Target, UDP-N-acetylmuramoylalanine--D-glutamate ligase from Alicyclobacillaceae (possibly one domain of it): MGIVIVEVCDVNPASALDLEQLEEDNPGVSAIRTPCLSNCTMCASTPYAYVNGELIAHEDRETLWTMIKAAVEQELQAWNSEL

Starting design, a 76-residue minibinder: SSEAIIDKYIRDFKEELADYAKSPNFREILDKMEKMFKKQIAKIKKQGAKTPAEKIILAILELMLKIVKKAKKELN

Structure prediction before any mutation:
């Protein structure tokens, strides 16, 4: 059991990542694409995402993708270790 | 929507609890869940739920805790 919420802004390059595959591979994960205009702390060109409220950013989208997957795995592991 | 996400997690949790209810260790599982949910809720409230994700997680945890408390009451 785990609760991991991944948030990505609609206009950010991270929105083009395969978030649906992330949800399929990890049943405790929910990915949300939201309109960004009121909450953007970064420009639309710098890839970023929130994982359970923690900001993750990288200039390279594919590197960000790897960081998102690692953060998701860490969060799910933390939930499991609390058993 | 945030409500849809919350409903998904709660639905899945109730299904998991129904499976756990078949276990002879169900009360111990509920005790562990209650302690875990209380700890996580306190952590988020201490920081403040600043992001939409944190607010969604807090809502889910509070509902799960209510469900666990109700289940424990029904066992007693």
């Amino acid at each position: 059991m785990g609760i991991v919420i991944v948030e990505v802004c609609d206009v950010n390059p991270a929105s083009a990542l395969d978030l649906e595959q992330l949800e399929e591979d990890n049943p405790g994960v929910s990915a949300i694409r939201t309109p960004c205009l009121s909450n953007c702390t970064m420009c639309a060109s710098t890839p970023y995402a929130y994982v359970n409220g923690e900001l993750i950013a990288h200039e390279d989208r594919e590197t960000l993708w790897t960081m998102i997957k690692a953060a998701v795995e860490q969060e799910l592991q933390a939930w499991n270790s609390e058993l | 929507s945030s409500e849809a996400i919350i409903d998904k997690y709660i639905r899945d949790f109730k299904e998991e609890l129904a499976d756990y209810a078949k276990s002879p260790n169900f009360r111990e599982i509920l005790d562990k869940m209650e302690k875990m949910f209380k700890k996580q809720i306190a952590k988020i409230k201490k920081q403040g739920a600043k992001t939409p994700a944190e607010k969604i997680i807090l809502a889910i945890l509070e509902l799960m805790l209510k469900i666990v408390k109700k289940a424990k009451k029904e066992l007693n």

The site comprised the target's N-terminal residues Met1 to Glu7, the stretch from Pro27 to Ile32, the Asn52–Gly53 loop and the C-terminal Trp79, Glu82 and Leu83. Binder helix 1 lay against target Ser30, Ile32 and Met1, helix 2 met target Met1 and the C-terminal residues, and helix 3 covered target Ile3, Ile5 and Glu7. All structures and outcomes were computed predictions, and none was measured in a laboratory. Each mutant was made from, and compared with, the best design at that point, termed the template. Residues below belong to the binder unless assigned to the target.

Mutant 1, p.Phe13Arg, replaced a helix 1 ring that rested on target Met1. Placed in the template, it shifted predicted binding very unfavorably. No reliable binding mode emerged, possibly because a charged side chain is a poor partner for nonpolar methionine.

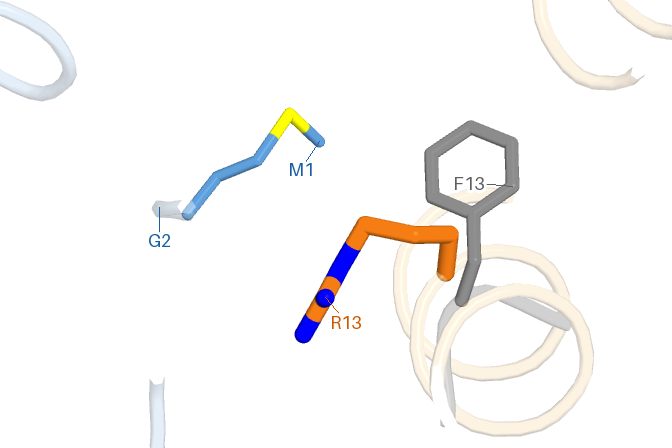
The p.Phe13Arg substitution beside target Met1 and Gly2, with the old side chain gray, the new one orange and target residues blue. Only one of the repeated predictions is pictured each time, with dashes for its possible hydrogen bonds; a bond that most other predictions lack is treated as absent in the text.

Mutant 2 carried p.Phe37Met/p.Ala53His. Phe37 in helix 2 had contacted target Met1, while Ala53 in helix 3 lay against target Ile5 and Glu7, with a backbone hydrogen bond to the latter. For modelled binding, the pair was detrimental. The binder could not be placed with confidence. Histidine may have been too bulky, although neither substitution was tested alone.

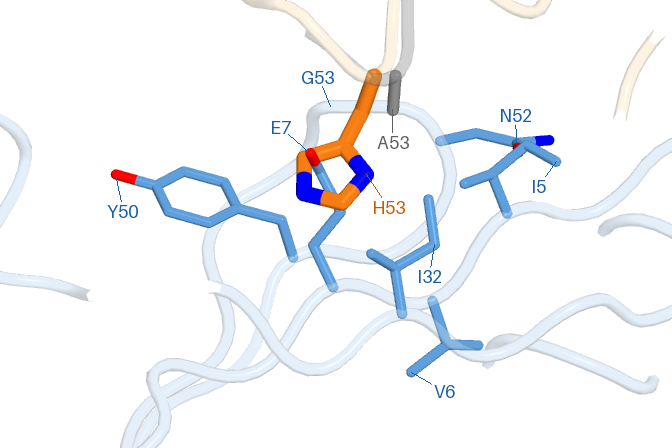
The p.Ala53His substitution laid onto the template's pose, near target Ile5, Glu7 and Asn52.

Mutant 3, p.Lys8Trp/p.Glu16Ser, altered helix 1, where Lys8 hydrogen-bonded to target Ser30 and Glu16 leaned on target Met1. Relative to the template, the predicted interaction was weaker. The complex was too uncertain to assign contacts, and loss of either original interaction could have contributed.

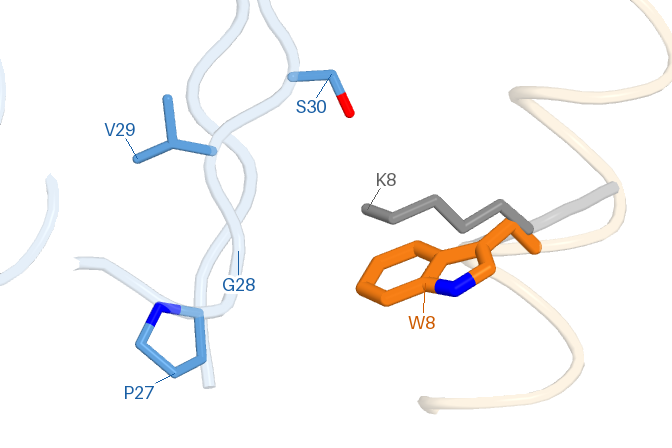
The p.Lys8Trp substitution with target Pro27 to Ser30.

Mutant 4, p.Glu54Ile/p.Met64Tyr, changed helix 3 residues that touched target Gly53 and Ile3, respectively. Predicted binding went up, and this mutant became the template. Ile54 only grazed target Asn52 and Gly53, while Tyr64 kept the contact with target Ile3. Lys8 and Glu16 gained hydrogen bonds to the backbone of target Val29 and Met1, respectively, and Met33 reached target Met1. The larger ring or the removal of a charge may have improved the overall seating.

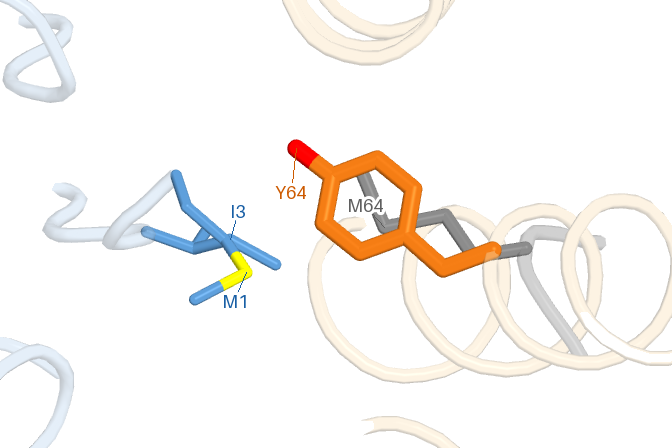
The p.Met64Tyr substitution next to target Met1 and Ile3.

Mutant 5 carried p.Met33Trp/p.Pro52Arg. Met33 in helix 2 had contacted target Met1 and Leu83, and Pro52 in helix 3 had brushed target Glu7. The mutant was predicted to rank alongside the template, which was kept. Trp33 touched only target Met1, and Arg52 formed no salt bridge with target Glu7. Small gains and losses elsewhere may have cancelled.

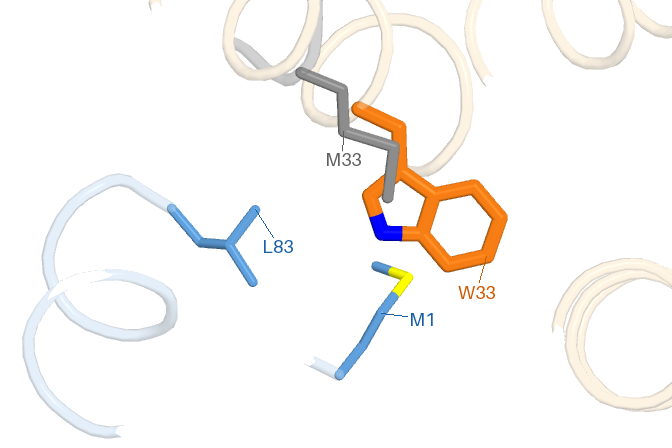
The p.Met33Trp substitution with target Met1 and Leu83.

Mutant 6, p.Lys8Glu, reversed the charge of a residue that hydrogen-bonded to target Ser30 and the backbone of target Val29. The substitution shifted computed binding unfavorably. Glu8 made no persistent contact, probably because a carboxylate cannot replace lysine as a hydrogen bond donor.

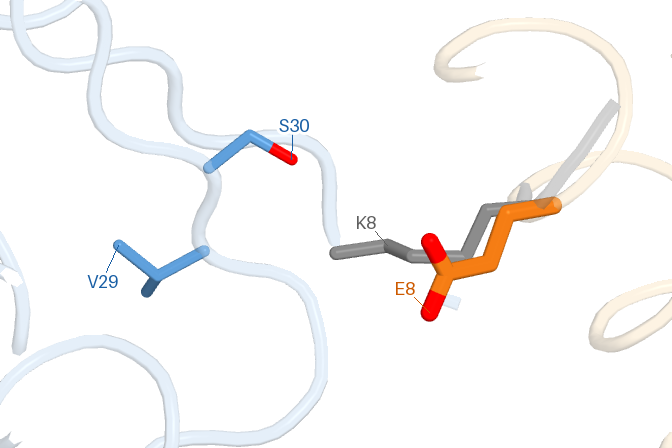
The p.Lys8Glu substitution near target Val29 and Ser30.

Mutant 7 carried p.Tyr9Phe/p.Met36Ile. Tyr9 in helix 1 had packed against target Ile3, Gly28 and Ser30, hydrogen-bonding to that serine and to the target backbone at Val4, Gly28 and Ser30. Met36 in helix 2 had touched target Met1, Trp79, Glu82 and Leu83. The combination was detrimental to predicted binding. Phe9 kept the packing without the hydrogen bonds, Ile36 reached only target Glu82 and Leu83, and Lys8 lost its bond to target Ser30. The missing hydroxyl was a plausible cause, though it was not isolated.

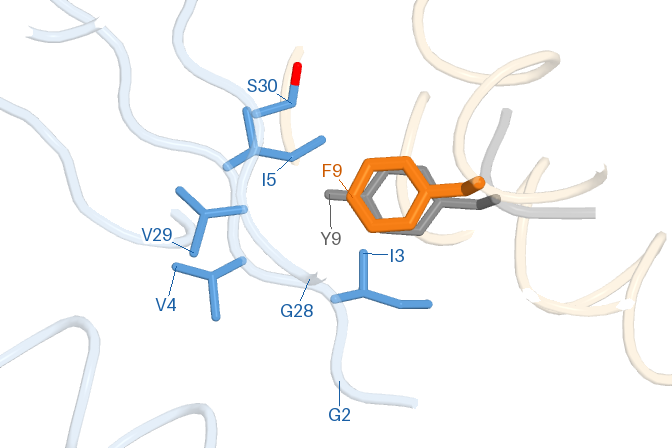
The p.Tyr9Phe substitution among target Ile3, Val4, Gly28 and Ser30.

Mutant 8, p.Lys8Asn/p.Ile60Leu, replaced the lysine bonded to target Val29 and Ser30 and a helix 3 isoleucine resting on target Ile3. The modelled interaction was weaker than the template's. Asn8, perhaps too short, found no lasting partner. Leu60 still met target Ile3, but neighboring Leu61 no longer did, so either change could have mattered.

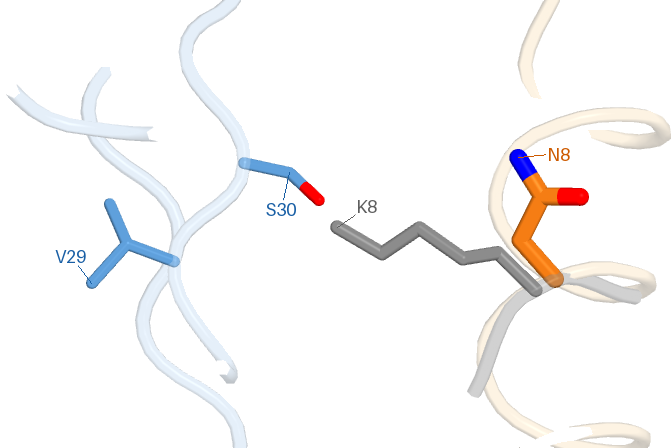
The p.Lys8Asn substitution beside target Val29 and Ser30.

Mutant 9 carried p.Ile5Arg/p.Lys8Trp. Binder Ile5 in helix 1 had lain against target Ser30 and Ile32, next to the Lys8 hydrogen bonds. Predicted binding fell sharply, and no dependable complex was obtained. Placing a charge at a nonpolar contact while removing the lysine may have unseated helix 1.

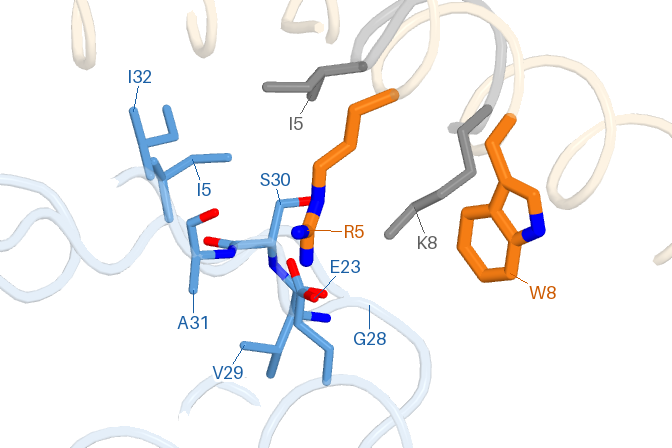
The p.Ile5Arg/p.Lys8Trp substitutions laid onto the template's pose, near target Val29, Ser30 and Ile32.

Mutant 10, p.Ile5Tyr/p.Met33Tyr, put rings where binder Ile5 met target Ser30 and Ile32 and where Met33 met target Met1 and Leu83. It was predicted to rank far below the template. Both tyrosines kept those partners, and Tyr5 added a hydrogen bond to the backbone of target Ala31, while Glu16 lost its bond to target Met1. These contacts did not explain so large a drop.

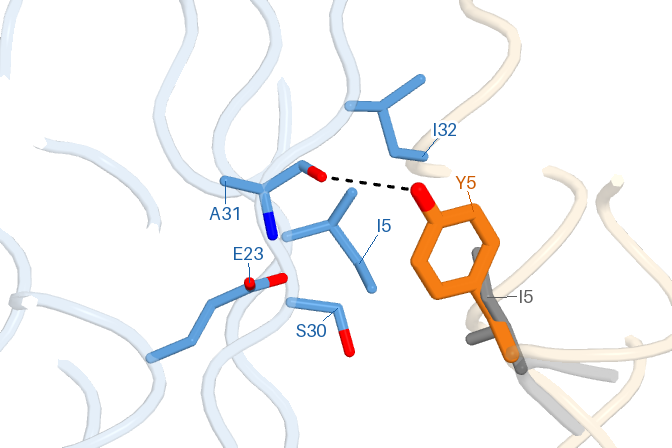
The p.Ile5Tyr substitution with target Ser30, Ala31 and Ile32.

Mutant 11, p.Lys8Tyr/p.Ile56Gly, replaced the lysine bonded to target Val29 and Ser30 and a helix 3 residue that skimmed target Ile32. Expected binding shifted very unfavorably, and the binder's position was unresolved. A glycine within the helix may have loosened it, compounding the loss of lysine.

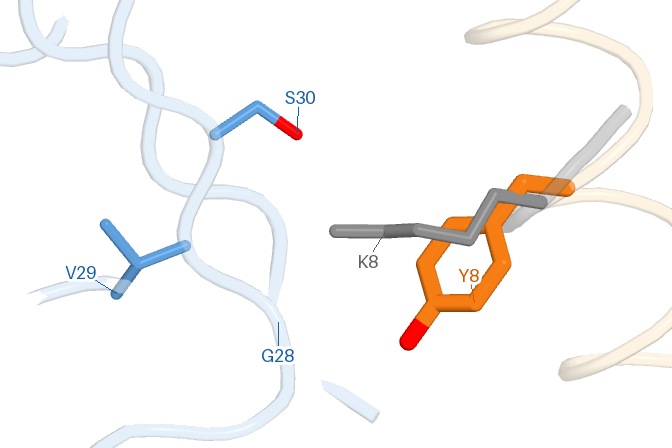
The p.Lys8Tyr substitution near target Gly28, Val29 and Ser30.

Mutant 12, p.Ala53Ser/p.Tyr64Phe, added a hydroxyl to the residue touching target Ile5 and Glu7 and removed one from the ring on target Ile3. In the prediction, this was detrimental to binding. Both residues kept their contacts and Ser53 gained a hydrogen bond to target Glu7, although Met33 left target Met1. The contacts offered no clear explanation.

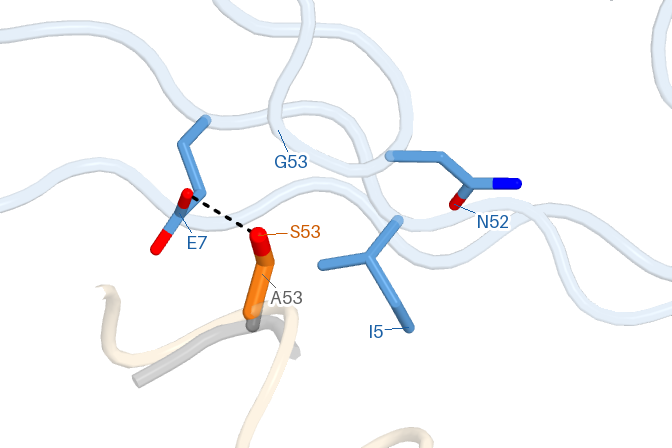
The p.Ala53Ser substitution among target Ile5, Glu7, Asn52 and Gly53.

Mutant 13, p.Ala53Gly, removed only the methyl group lying against target Ile5 and Glu7. The predicted interaction was stronger, and the mutant became the template. Binder Gly53 gave up that packing but retained the backbone hydrogen bond to target Glu7. Loop residue Thr51 gained a hydrogen bond to the same glutamate, and Ile54 settled onto target Asn52. Having no side chain here probably let the start of helix 3 approach more closely.

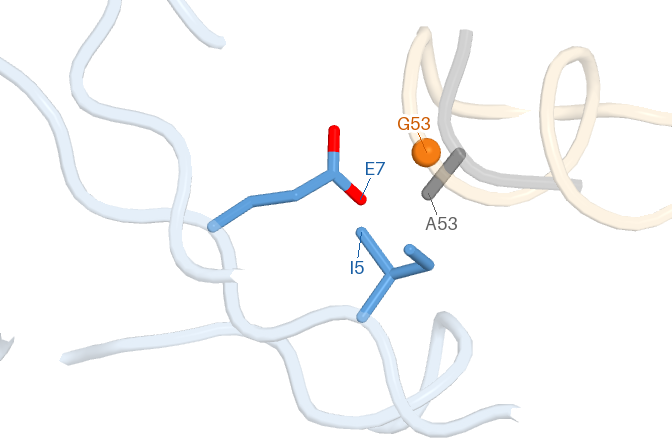
The p.Ala53Gly substitution beside target Ile5 and Glu7.

Mutant 14, p.Gly53Leu/p.Leu61His, changed the glycine bonded to target Glu7 and a helix 3 leucine contacting target Ile3 and Trp79. Computed binding dropped steeply, with no trustworthy arrangement of the chains. Leucine may have crowded position 53, and polar histidine may have suited the hydrophobic patch poorly.

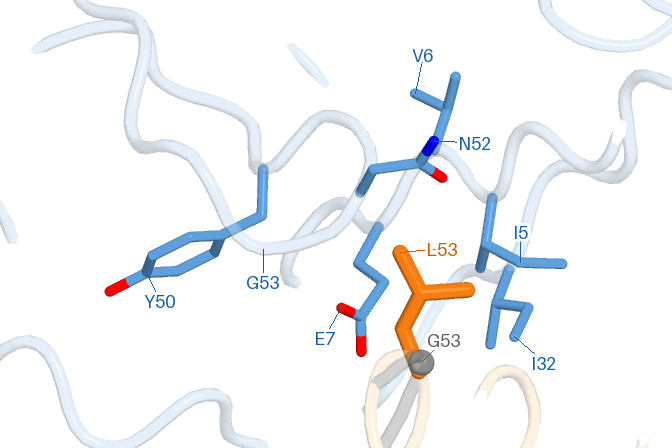
The p.Gly53Leu substitution laid onto the template's pose, near target Ile5, Glu7 and Asn52.

Mutant 15 carried p.Lys39Arg/p.Tyr64Lys. Lys39 in helix 2 had only light contact with target Glu82, and Tyr64 rested on target Ile3. The mutant ranked far below the template in predicted binding. Arg39 formed a salt bridge with target Glu82, but Lys64 scarcely reached target Met1 and Ile3. The binder shifted, Met36 and Phe37 lost target Met1, and Met36 also lost target Trp79. A charge beside this nonpolar cluster was the likelier cause.

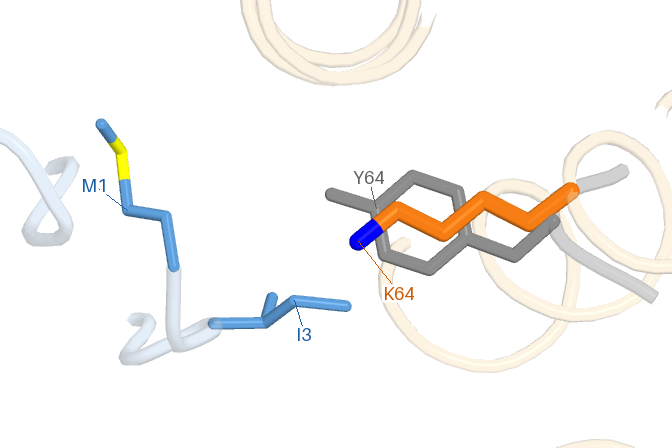
The p.Tyr64Lys substitution with target Met1 and Ile3.

Mutant 16 carried p.Met36Ile/p.Ile57Met. Met36 had contacted target Met1, Trp79 and Glu82, and Ile57 in helix 3 had contacted target Ile5 and Asn52. The pair shifted predicted binding favorably and entered the template. Ile36 lay against target Glu82 and Leu83, Met57 reached target Ile3 and Asn52, and Lys32 gained contact with target Leu83. Flexible methionine may have fitted better near target Ile3. Because Ile36 also appeared in mutant 7, on a different template, its own effect remained unclear.

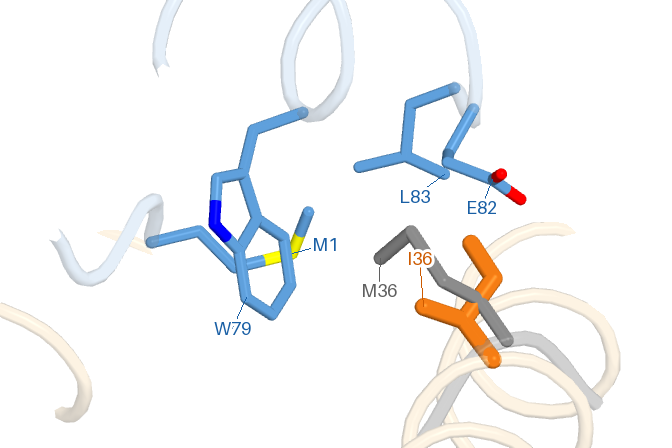
The p.Met36Ile substitution among target Met1, Trp79, Glu82 and Leu83.

Mutant 17, p.Asp12Asn/p.Lys39Arg, changed a helix 1 aspartate with no stable target contact and the lysine that grazed target Glu82. For modelled binding this was beneficial, and both substitutions were carried forward. Asn12 brushed target Pro27 and Arg39 again formed a salt bridge with target Glu82, although Glu16 stopped packing against target Met1. Arginine's reach and the removal of a negative charge near an acidic target could each have helped.

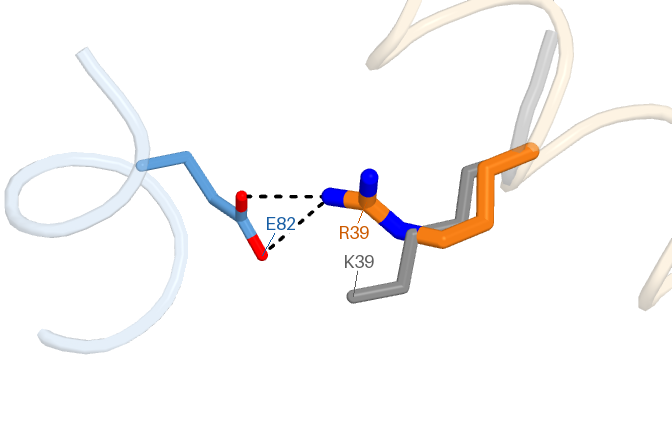
The p.Lys39Arg substitution next to target Glu82.

Mutant 18 carried p.Tyr9Leu/p.Lys32Trp. Tyr9 had packed against target Ile3, Gly28 and Ser30 and hydrogen-bonded to the latter two, while Lys32 in helix 2 touched target Leu83. The predicted interaction was much weaker than the template's. Leu9 met only target Gly28, Trp32 moved onto target Met1 and Glu82, and Tyr64 lost target Met1. New contacts elsewhere apparently could not offset the loss of the Tyr9 ring and hydroxyl, though tryptophan may also have contributed.

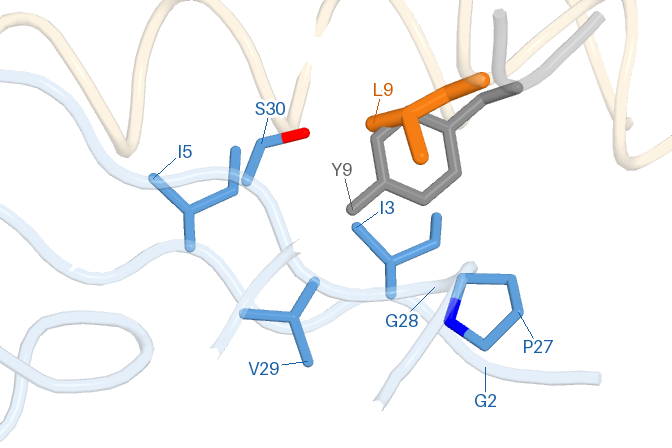
The p.Tyr9Leu substitution with target Ile3, Gly28 and Ser30.

Mutant 19, p.Arg39Phe/p.Ile60Leu, replaced the arginine paired with target Glu82 and the isoleucine on target Ile3. Predicted binding went down. Phe39 had no consistent partner, Leu60 kept its contact, and Lys32 and Tyr64 lost target Leu83 and Met1, respectively. The missing salt bridge was a likely factor, but a cost from Leu60 could not be excluded.

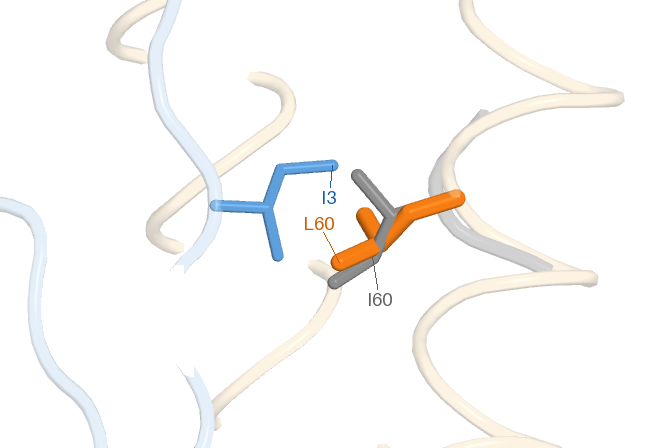
The p.Ile60Leu substitution beside target Ile3.

The best design overall was mutant 17, which differed from the start by p.Asp12Asn/p.Met36Ile/p.Lys39Arg/p.Ala53Gly/p.Glu54Ile/p.Ile57Met/p.Met64Tyr. Its interface was modelled with confidence, and it was predicted to bind far better than the starting design.

Final sequence: SSEAIIDKYIRNFKEELADYAKSPNFREILDKMEKIFKRQIAKIKKQGAKTPGIKIMLAILELYLKIVKKAKKELN

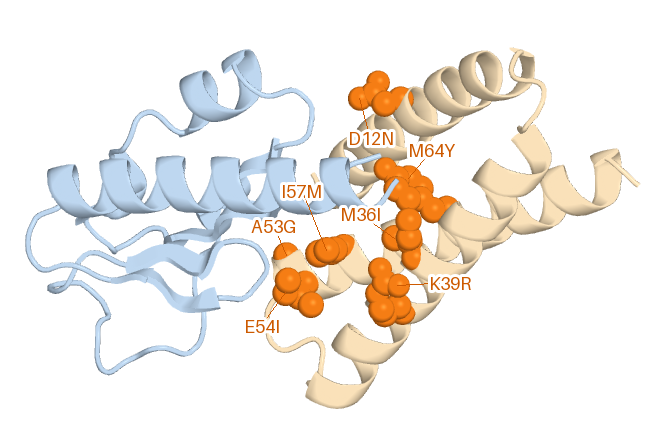
The final complex, with the target pale blue, the binder pale orange and side chains that differ from the start as orange spheres.

Taken together, the predictions favored a nonpolar cover over target Met1 and Ile3, supplied by Phe13, Met33, Phe37, Met57, Ile60, Leu61 and Tyr64, with polar anchors around it. On helix 1, they favored a long hydrogen bond donor, Lys8, and a hydroxyl-bearing ring, Tyr9, against target Ser30 and the nearby backbone, with aliphatic binder Ile5 on target Ile32. At the edges, they favored glycine at binder position 53 beside target Glu7, Ile54 at the target's Asn52 loop, and Ile36 and Arg39 at target Glu82. Of the retained substitutions, only p.Ala53Gly was tested alone, so the others were supported as pairs.

The predictions disfavored arginine at position 13 and glutamate at position 8. Paired substitutions also argued against other replacements of Lys8, loss of the Tyr9 hydroxyl or the Arg39 charge, bulk at positions 5 and 53, glycine at 56, histidine at 61 and lysine at 64. An added hydrogen bond or salt bridge did not ensure better predicted binding, and the favored designs kept both the hydrophobic cover and the helix 1 anchors in place.